Q: The target is an archaeal 4a-hydroxytetrahydrobiopterin dehydratase: MMILTFGADFLSWKVIDEHHLEKNFSFEDFITALDFVNKAGQVCEEQDHHAEFILSWGSVIVKTWSHDVNSITERDYRLAEGIDGVYSNGPQR

The starting design is a 64-residue minibinder: MTPEEMYELAVEFAENNGFDEPEEKPKNLDGFKFIIRLYSDDDGPAYIELEDADGNKVRFRRKQ

Predicted starting complex, target first:
Amino acid sequence: MMILTFGADFLSWKVIDEHHLEKNFSFEDFITALDFVNKAGQVCEEQDHHAEFILSWGSVIVKTWSHDVNSITERDYRLAEGIDGVYSNGPQR
Amino acid sequence: MTPEEMYELAVEFAENNGFDEPEEKPKNLDGFKFIIRLYSDDDGPAYIELEDADGNKVRFRRKQ
């Protein structure tokens, strides 16, 4: 219930070293985090643009960048929006 | 859930996505994380790796 009430940095994608977008998504346990990776992976396939997922207990860090320019493009922002949608529609707490 | 149970779930996920468990099982499952790229394309290969708390990495075997 507290998705949008604390810190813009917690709820927004960060630009890292002018190279990739990164966001840490929090979950109650490993199973819900893994389910998110599955669903976010489907978004990557639908957009034909792919991310790296770092999965651990209760956490998924998502990194996206465009390899053809080795930097961030509109494709990365579009993917980030789609992945945010997966999180908003799934179990979070 | 134990680290071993989490590893088994991750193995099942990997198998469903075209990867087999490494032939040599990781020795330390404390604090592991999975590093995942689900699809190959012209920009790079799909991969799944396990990294333990000491920074040791084991790559899952991609099915042929």

Where do they meet?

A: The binder's first helix covers target F30, I31, L34 and W57. Its first strand pairs with the target strand at F53 and L55, and the following loop reaches target E45 and H50. All structures and outcomes here come from computed predictions, not from measurements of binding.

Q: What happens with M6F in that helix and L38V in that strand?

A: The predicted effect is strongly negative. F6 keeps target F30 but loses W57, and V38 meets target H50 as the binder shifts, displacing binder Y39 from target E45 and H50.

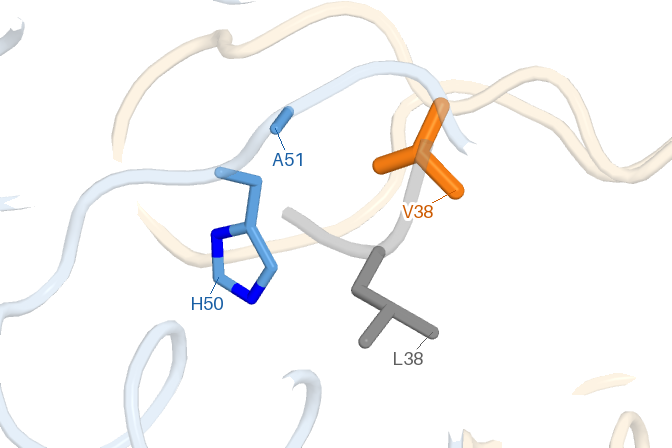
L38V near target H50 and A51, with the old binder overlaid on the new pose, the old side chain gray, the new orange and target residues blue. Here and below, any dashes link polar atoms that lie close in one sampled model; some don't hold up in repeat predictions, and the text doesn't count them.

Q: And I36D in the strand with Y39K in the loop?

A: That design is far inferior by the score, with no reliable placement on the target. I36 originally pairs with target F53 and touches L55, so a charge there probably suits its nonpolar surroundings poorly, though Y39K may contribute.

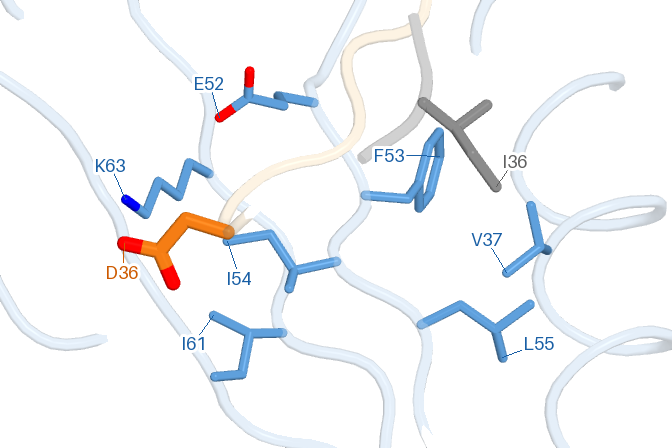
I36D overlaid on the earlier pose, near target V37, F53 and L55.

Q: What about F34E in the strand with Y39R?

A: Again the predicted effect is strongly negative, and the docking is uncertain. The rings that lie against target L55, E45 and H50 give way to charged groups, and either change could be responsible.

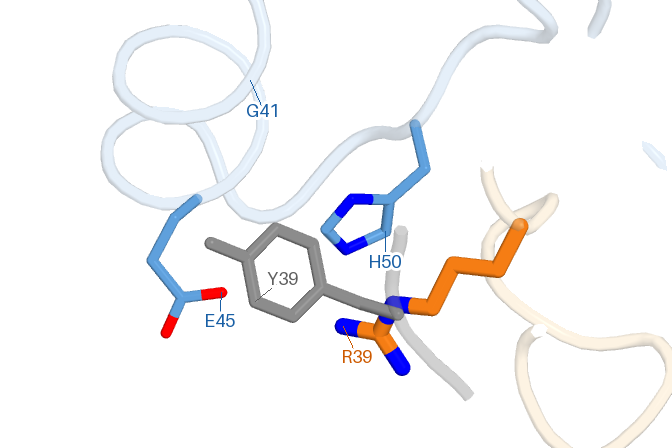
Y39R overlaid on the earlier pose, near target G41, E45 and H50.

Q: How do M6A, F34P and the loop change S40V fare?

A: They are far inferior by the score. A6 loses target F30, V40 reaches target H50, and binder I36 switches backbone partner from target F53 to L55. Proline cannot donate a backbone hydrogen bond, which may explain why position 34 lets go of L55 and the strand slips.

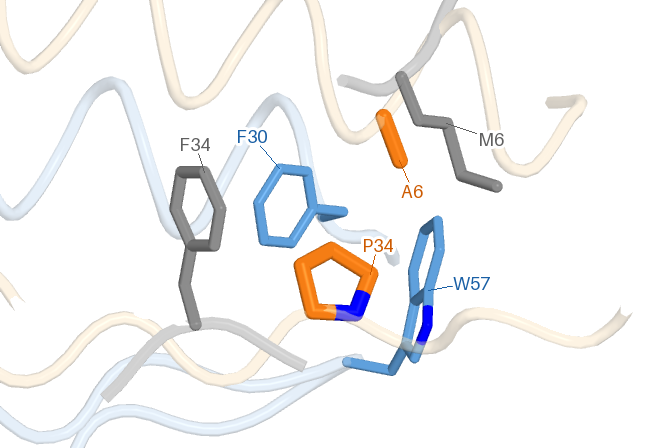
F34P and M6A near target F30 and W57, with the old binder overlaid on the new pose.

Q: What of M6T and F13S in the helix, with I35K in the strand?

A: The predicted effect is strongly negative, and no dependable complex emerges. Serine probably cannot replace F13's broad contact with target L34, V37 and N38, but the other changes also alter interface residues.

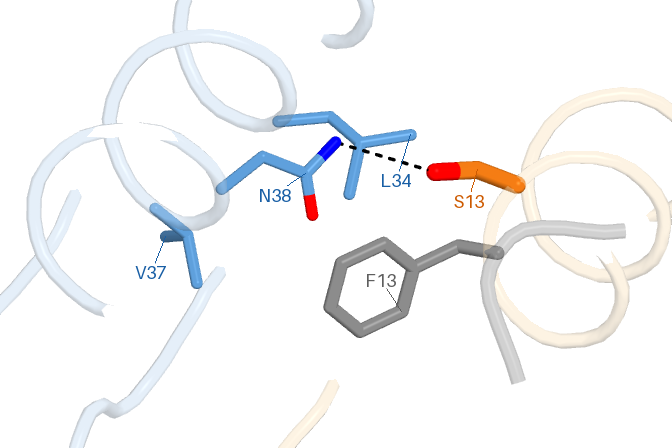
F13S beside target L34, V37 and N38.

Q: And M6Q, S40P and, in the second strand, Y47E?

A: This is superior by the score and becomes the working design. Q6 keeps target F30 and W57, while E47 gives up tyrosine's hydrogen bond to target E52. P40 rests on target D48, H49 and H50, where serine has no lasting contact. That added packing may help, though it is not tested alone.

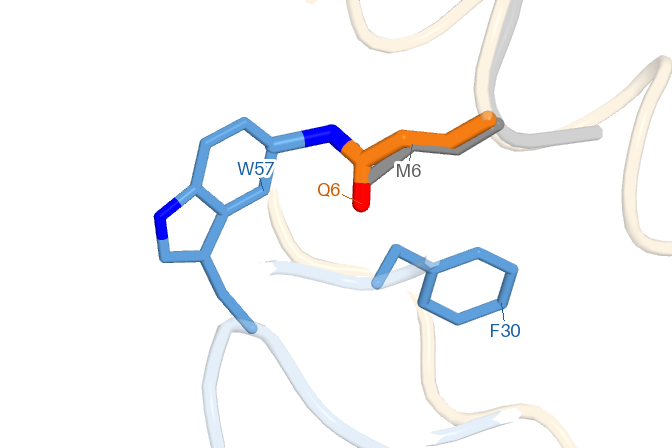
M6Q beside target F30 and W57.

Q: What do F13L and L38V do to that working design?

A: Their predicted effect is negative. L13 keeps target L34 but loses V37 and N38, while V38 retains its backbone bonds and adds target C44. The lost helix coverage is a plausible cost.

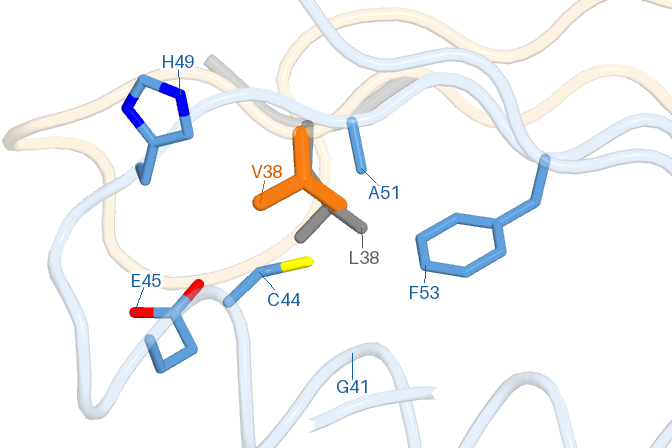
L38V among target C44, A51 and F53.

Q: How about I36Y with D43R in the loop?

A: The predicted effect is neutral, so the working design stays. Y36 adds packing against target V37 and F53, but binder L38 loses F53, perhaps offsetting the gain. R43 drops aspartate's marginal contact with target E45.

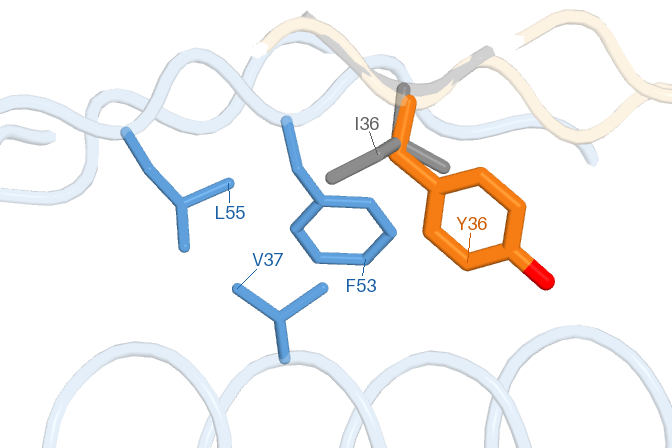
I36Y beside target V37, F53 and L55.

Q: And F34L with L38M?

A: The predicted effect is positive, and both changes carry forward. Binder L34 gives up target F30 and L34 but holds L55. M38 keeps target A51 and F53 and adds G41, C44 and E45, suggesting that its long, flexible side chain better fills the space between the target's helix and strand.

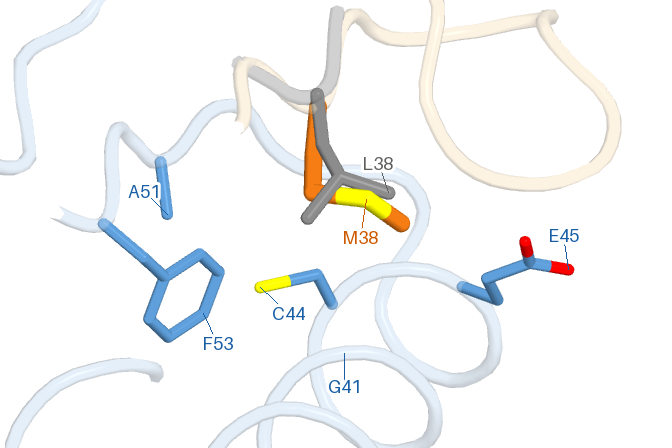
L38M among target G41, C44, E45 and F53.

Q: What follows from Y39D and D43K?

A: The pair is superior by the score and joins the working design. D39 touches target H50 just as tyrosine does. K43 only grazes target E45 but removes a negative charge beside it, and binder D41 no longer sits close to target D48. Reduced repulsion is a reasonable explanation.

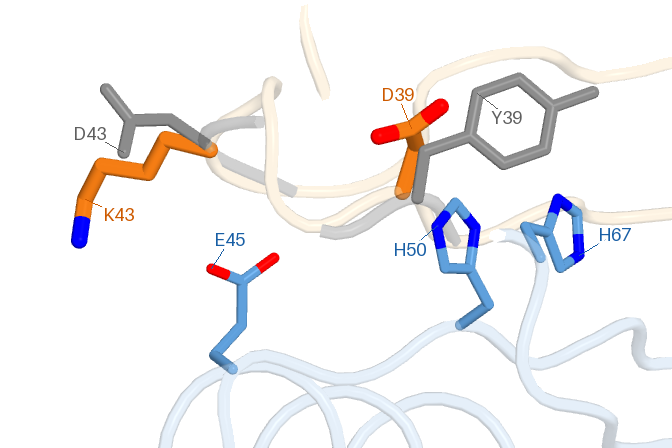
Y39D and D43K near target E45, H50 and H67.

Q: What about I36V with P40S?

A: The predicted effect is negative. V36 keeps target F53 and adds V37, but S40 holds only target D48, losing H49 and H50. Binder D41 also returns close to the like-charged D48, so the loop seems the likelier problem.

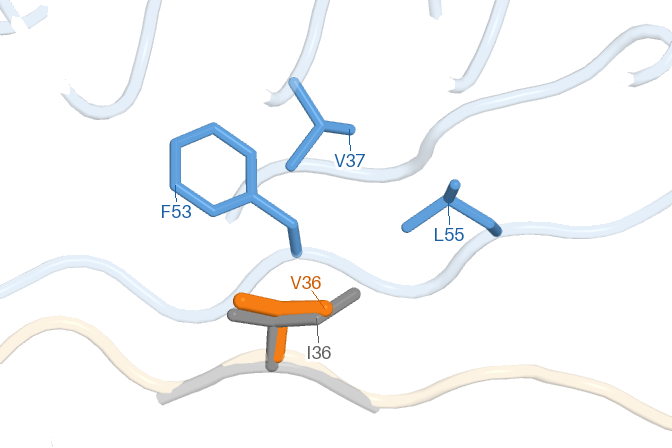
I36V beside target V37, F53 and L55.

Q: And binder L34Y with the loop changes K43N and G44H?

A: By the score, that design is far inferior. Y34 keeps target L55, and N43 gains a hydrogen bond to target E45, while H44 loses glycine's backbone bond to it. Packing on target V37, C44 and F53 also thins, so the larger side chains may disturb the overall fit.

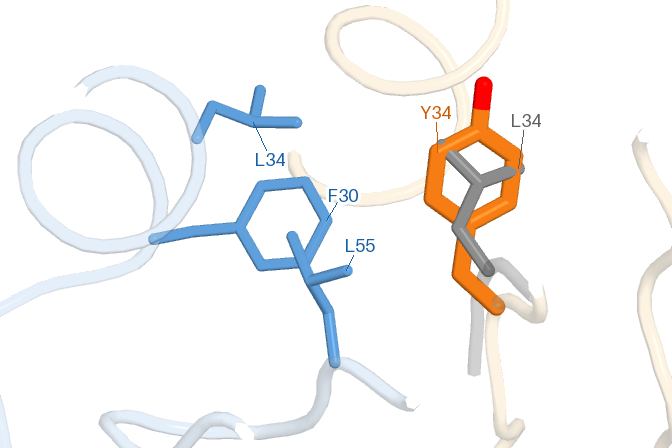
Binder L34Y near target F30, L34 and L55.

Q: How do I35Q and M38Q compare?

A: Their predicted effect is strongly negative. Q35 trades packing on target E52 and I54 for a hydrogen bond to E52. Q38 leaves target G41, C44, E45 and F53 to lie against H50 and A51. Polar amides apparently substitute poorly for this nonpolar pair.

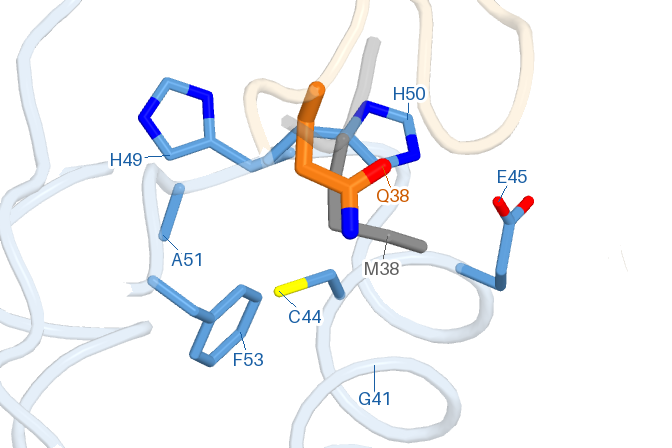
M38Q among target G41, C44, H50 and F53.

Q: What about Q6M, P40S and R62K, near the binder's tail?

A: The result is inferior by the score. M6 touches the same target rings as glutamine, and position 62 makes no lasting contact either way. S40 again loses target H49 and H50, which supports a role for proline.

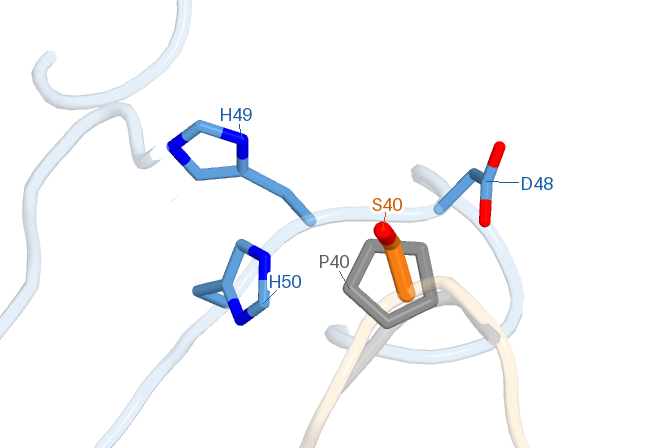
P40S beside target D48, H49 and H50.

Q: And Q6M with R37Y in the strand and D39L?

A: Here the predicted effect is negative. M6 and L39 keep their positions' target partners. Y37 still lies against target E52 but cannot form arginine's salt bridge, a likely contributor to the decline.

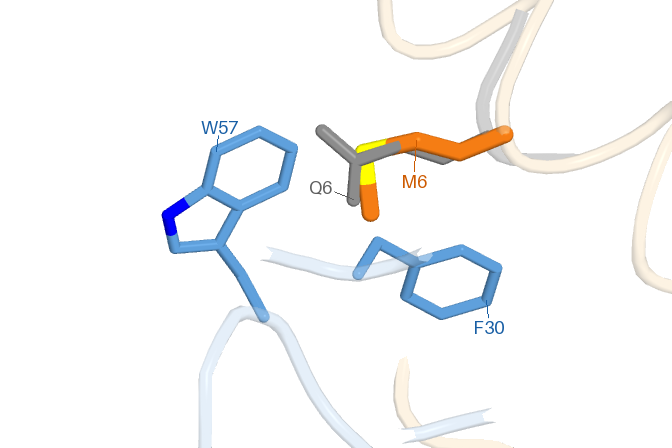
Q6M beside target F30 and W57.

Q: What do Q6A and F32I, just before the strand, do?

A: They leave the design inferior by the score. A6 still touches target F30 and W57, but I32 leaves F30 and only brushes L55 and S56. Binder F13 also loses target V37. Thinner coverage of this nonpolar face may be the reason.

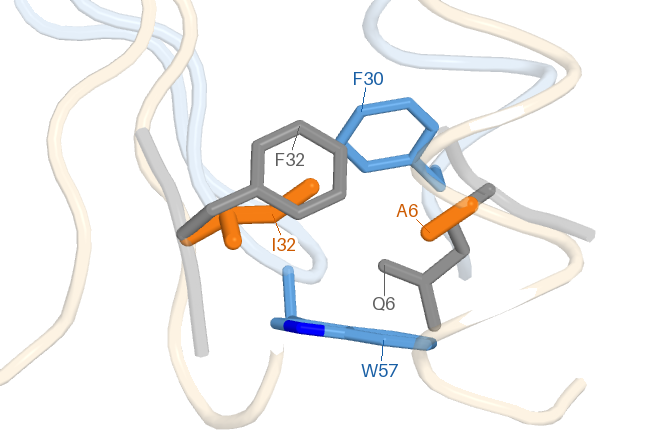
Q6A and F32I near target F30 and W57.

Q: And I36L with D42S in the loop?

A: The predicted effect is negative. L36 keeps target F53 and adds V37, S42 drops a faint contact with target E45, and binder M38 trades packing on E45 for A51. These small differences do not clearly explain the result.

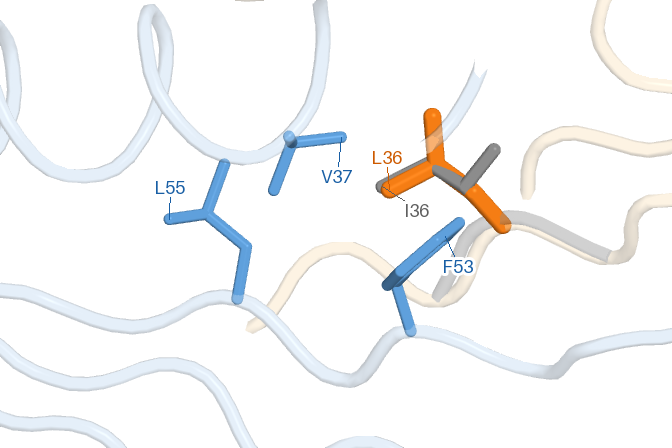
I36L beside target V37, F53 and L55.

Q: Which design is best overall?

A: The one carrying M6Q, F34L, L38M, Y39D, S40P, D43K and Y47E is far superior to the start by the score, with a confidently predicted interface: MTPEEQYELAVEFAENNGFDEPEEKPKNLDGFKLIIRMDPDDKGPAEIELEDADGNKVRFRRKQ

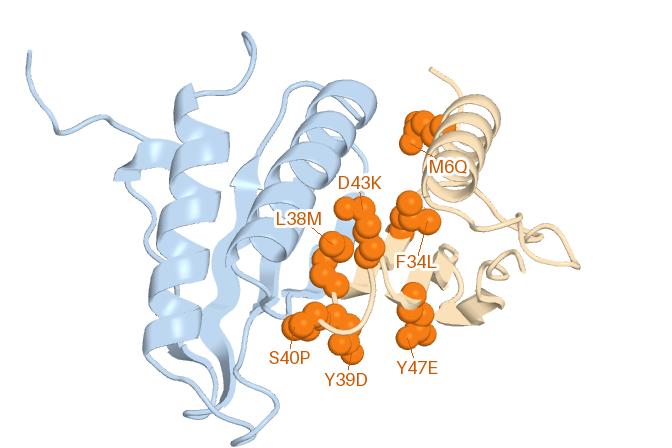
The final complex, with the target pale blue, the binder pale orange and side chains that differ from the start as orange spheres.

Q: So what does this target want from a binder?

A: The predictions favor a strand whose backbone at 34, 36 and 38 pairs with target L55, F53 and A51. Its preferred side chains are mostly nonpolar: leucine at 34, isoleucine at 35 and 36, and methionine at 38, with arginine at 37 facing target E52. Alongside it, binder Q6, L9 and F32 cover target F30, and an aromatic F13 spans target L34, V37 and N38. In the loop, they favor proline at 40, glycine at 44 and no negative charge at 43.

They disfavor designs that put acids at 34 or 36, proline in the strand, polar groups at 35 and 38, or smaller residues at 13 and 32. Because the changes come in groups, each single-position preference remains an inference.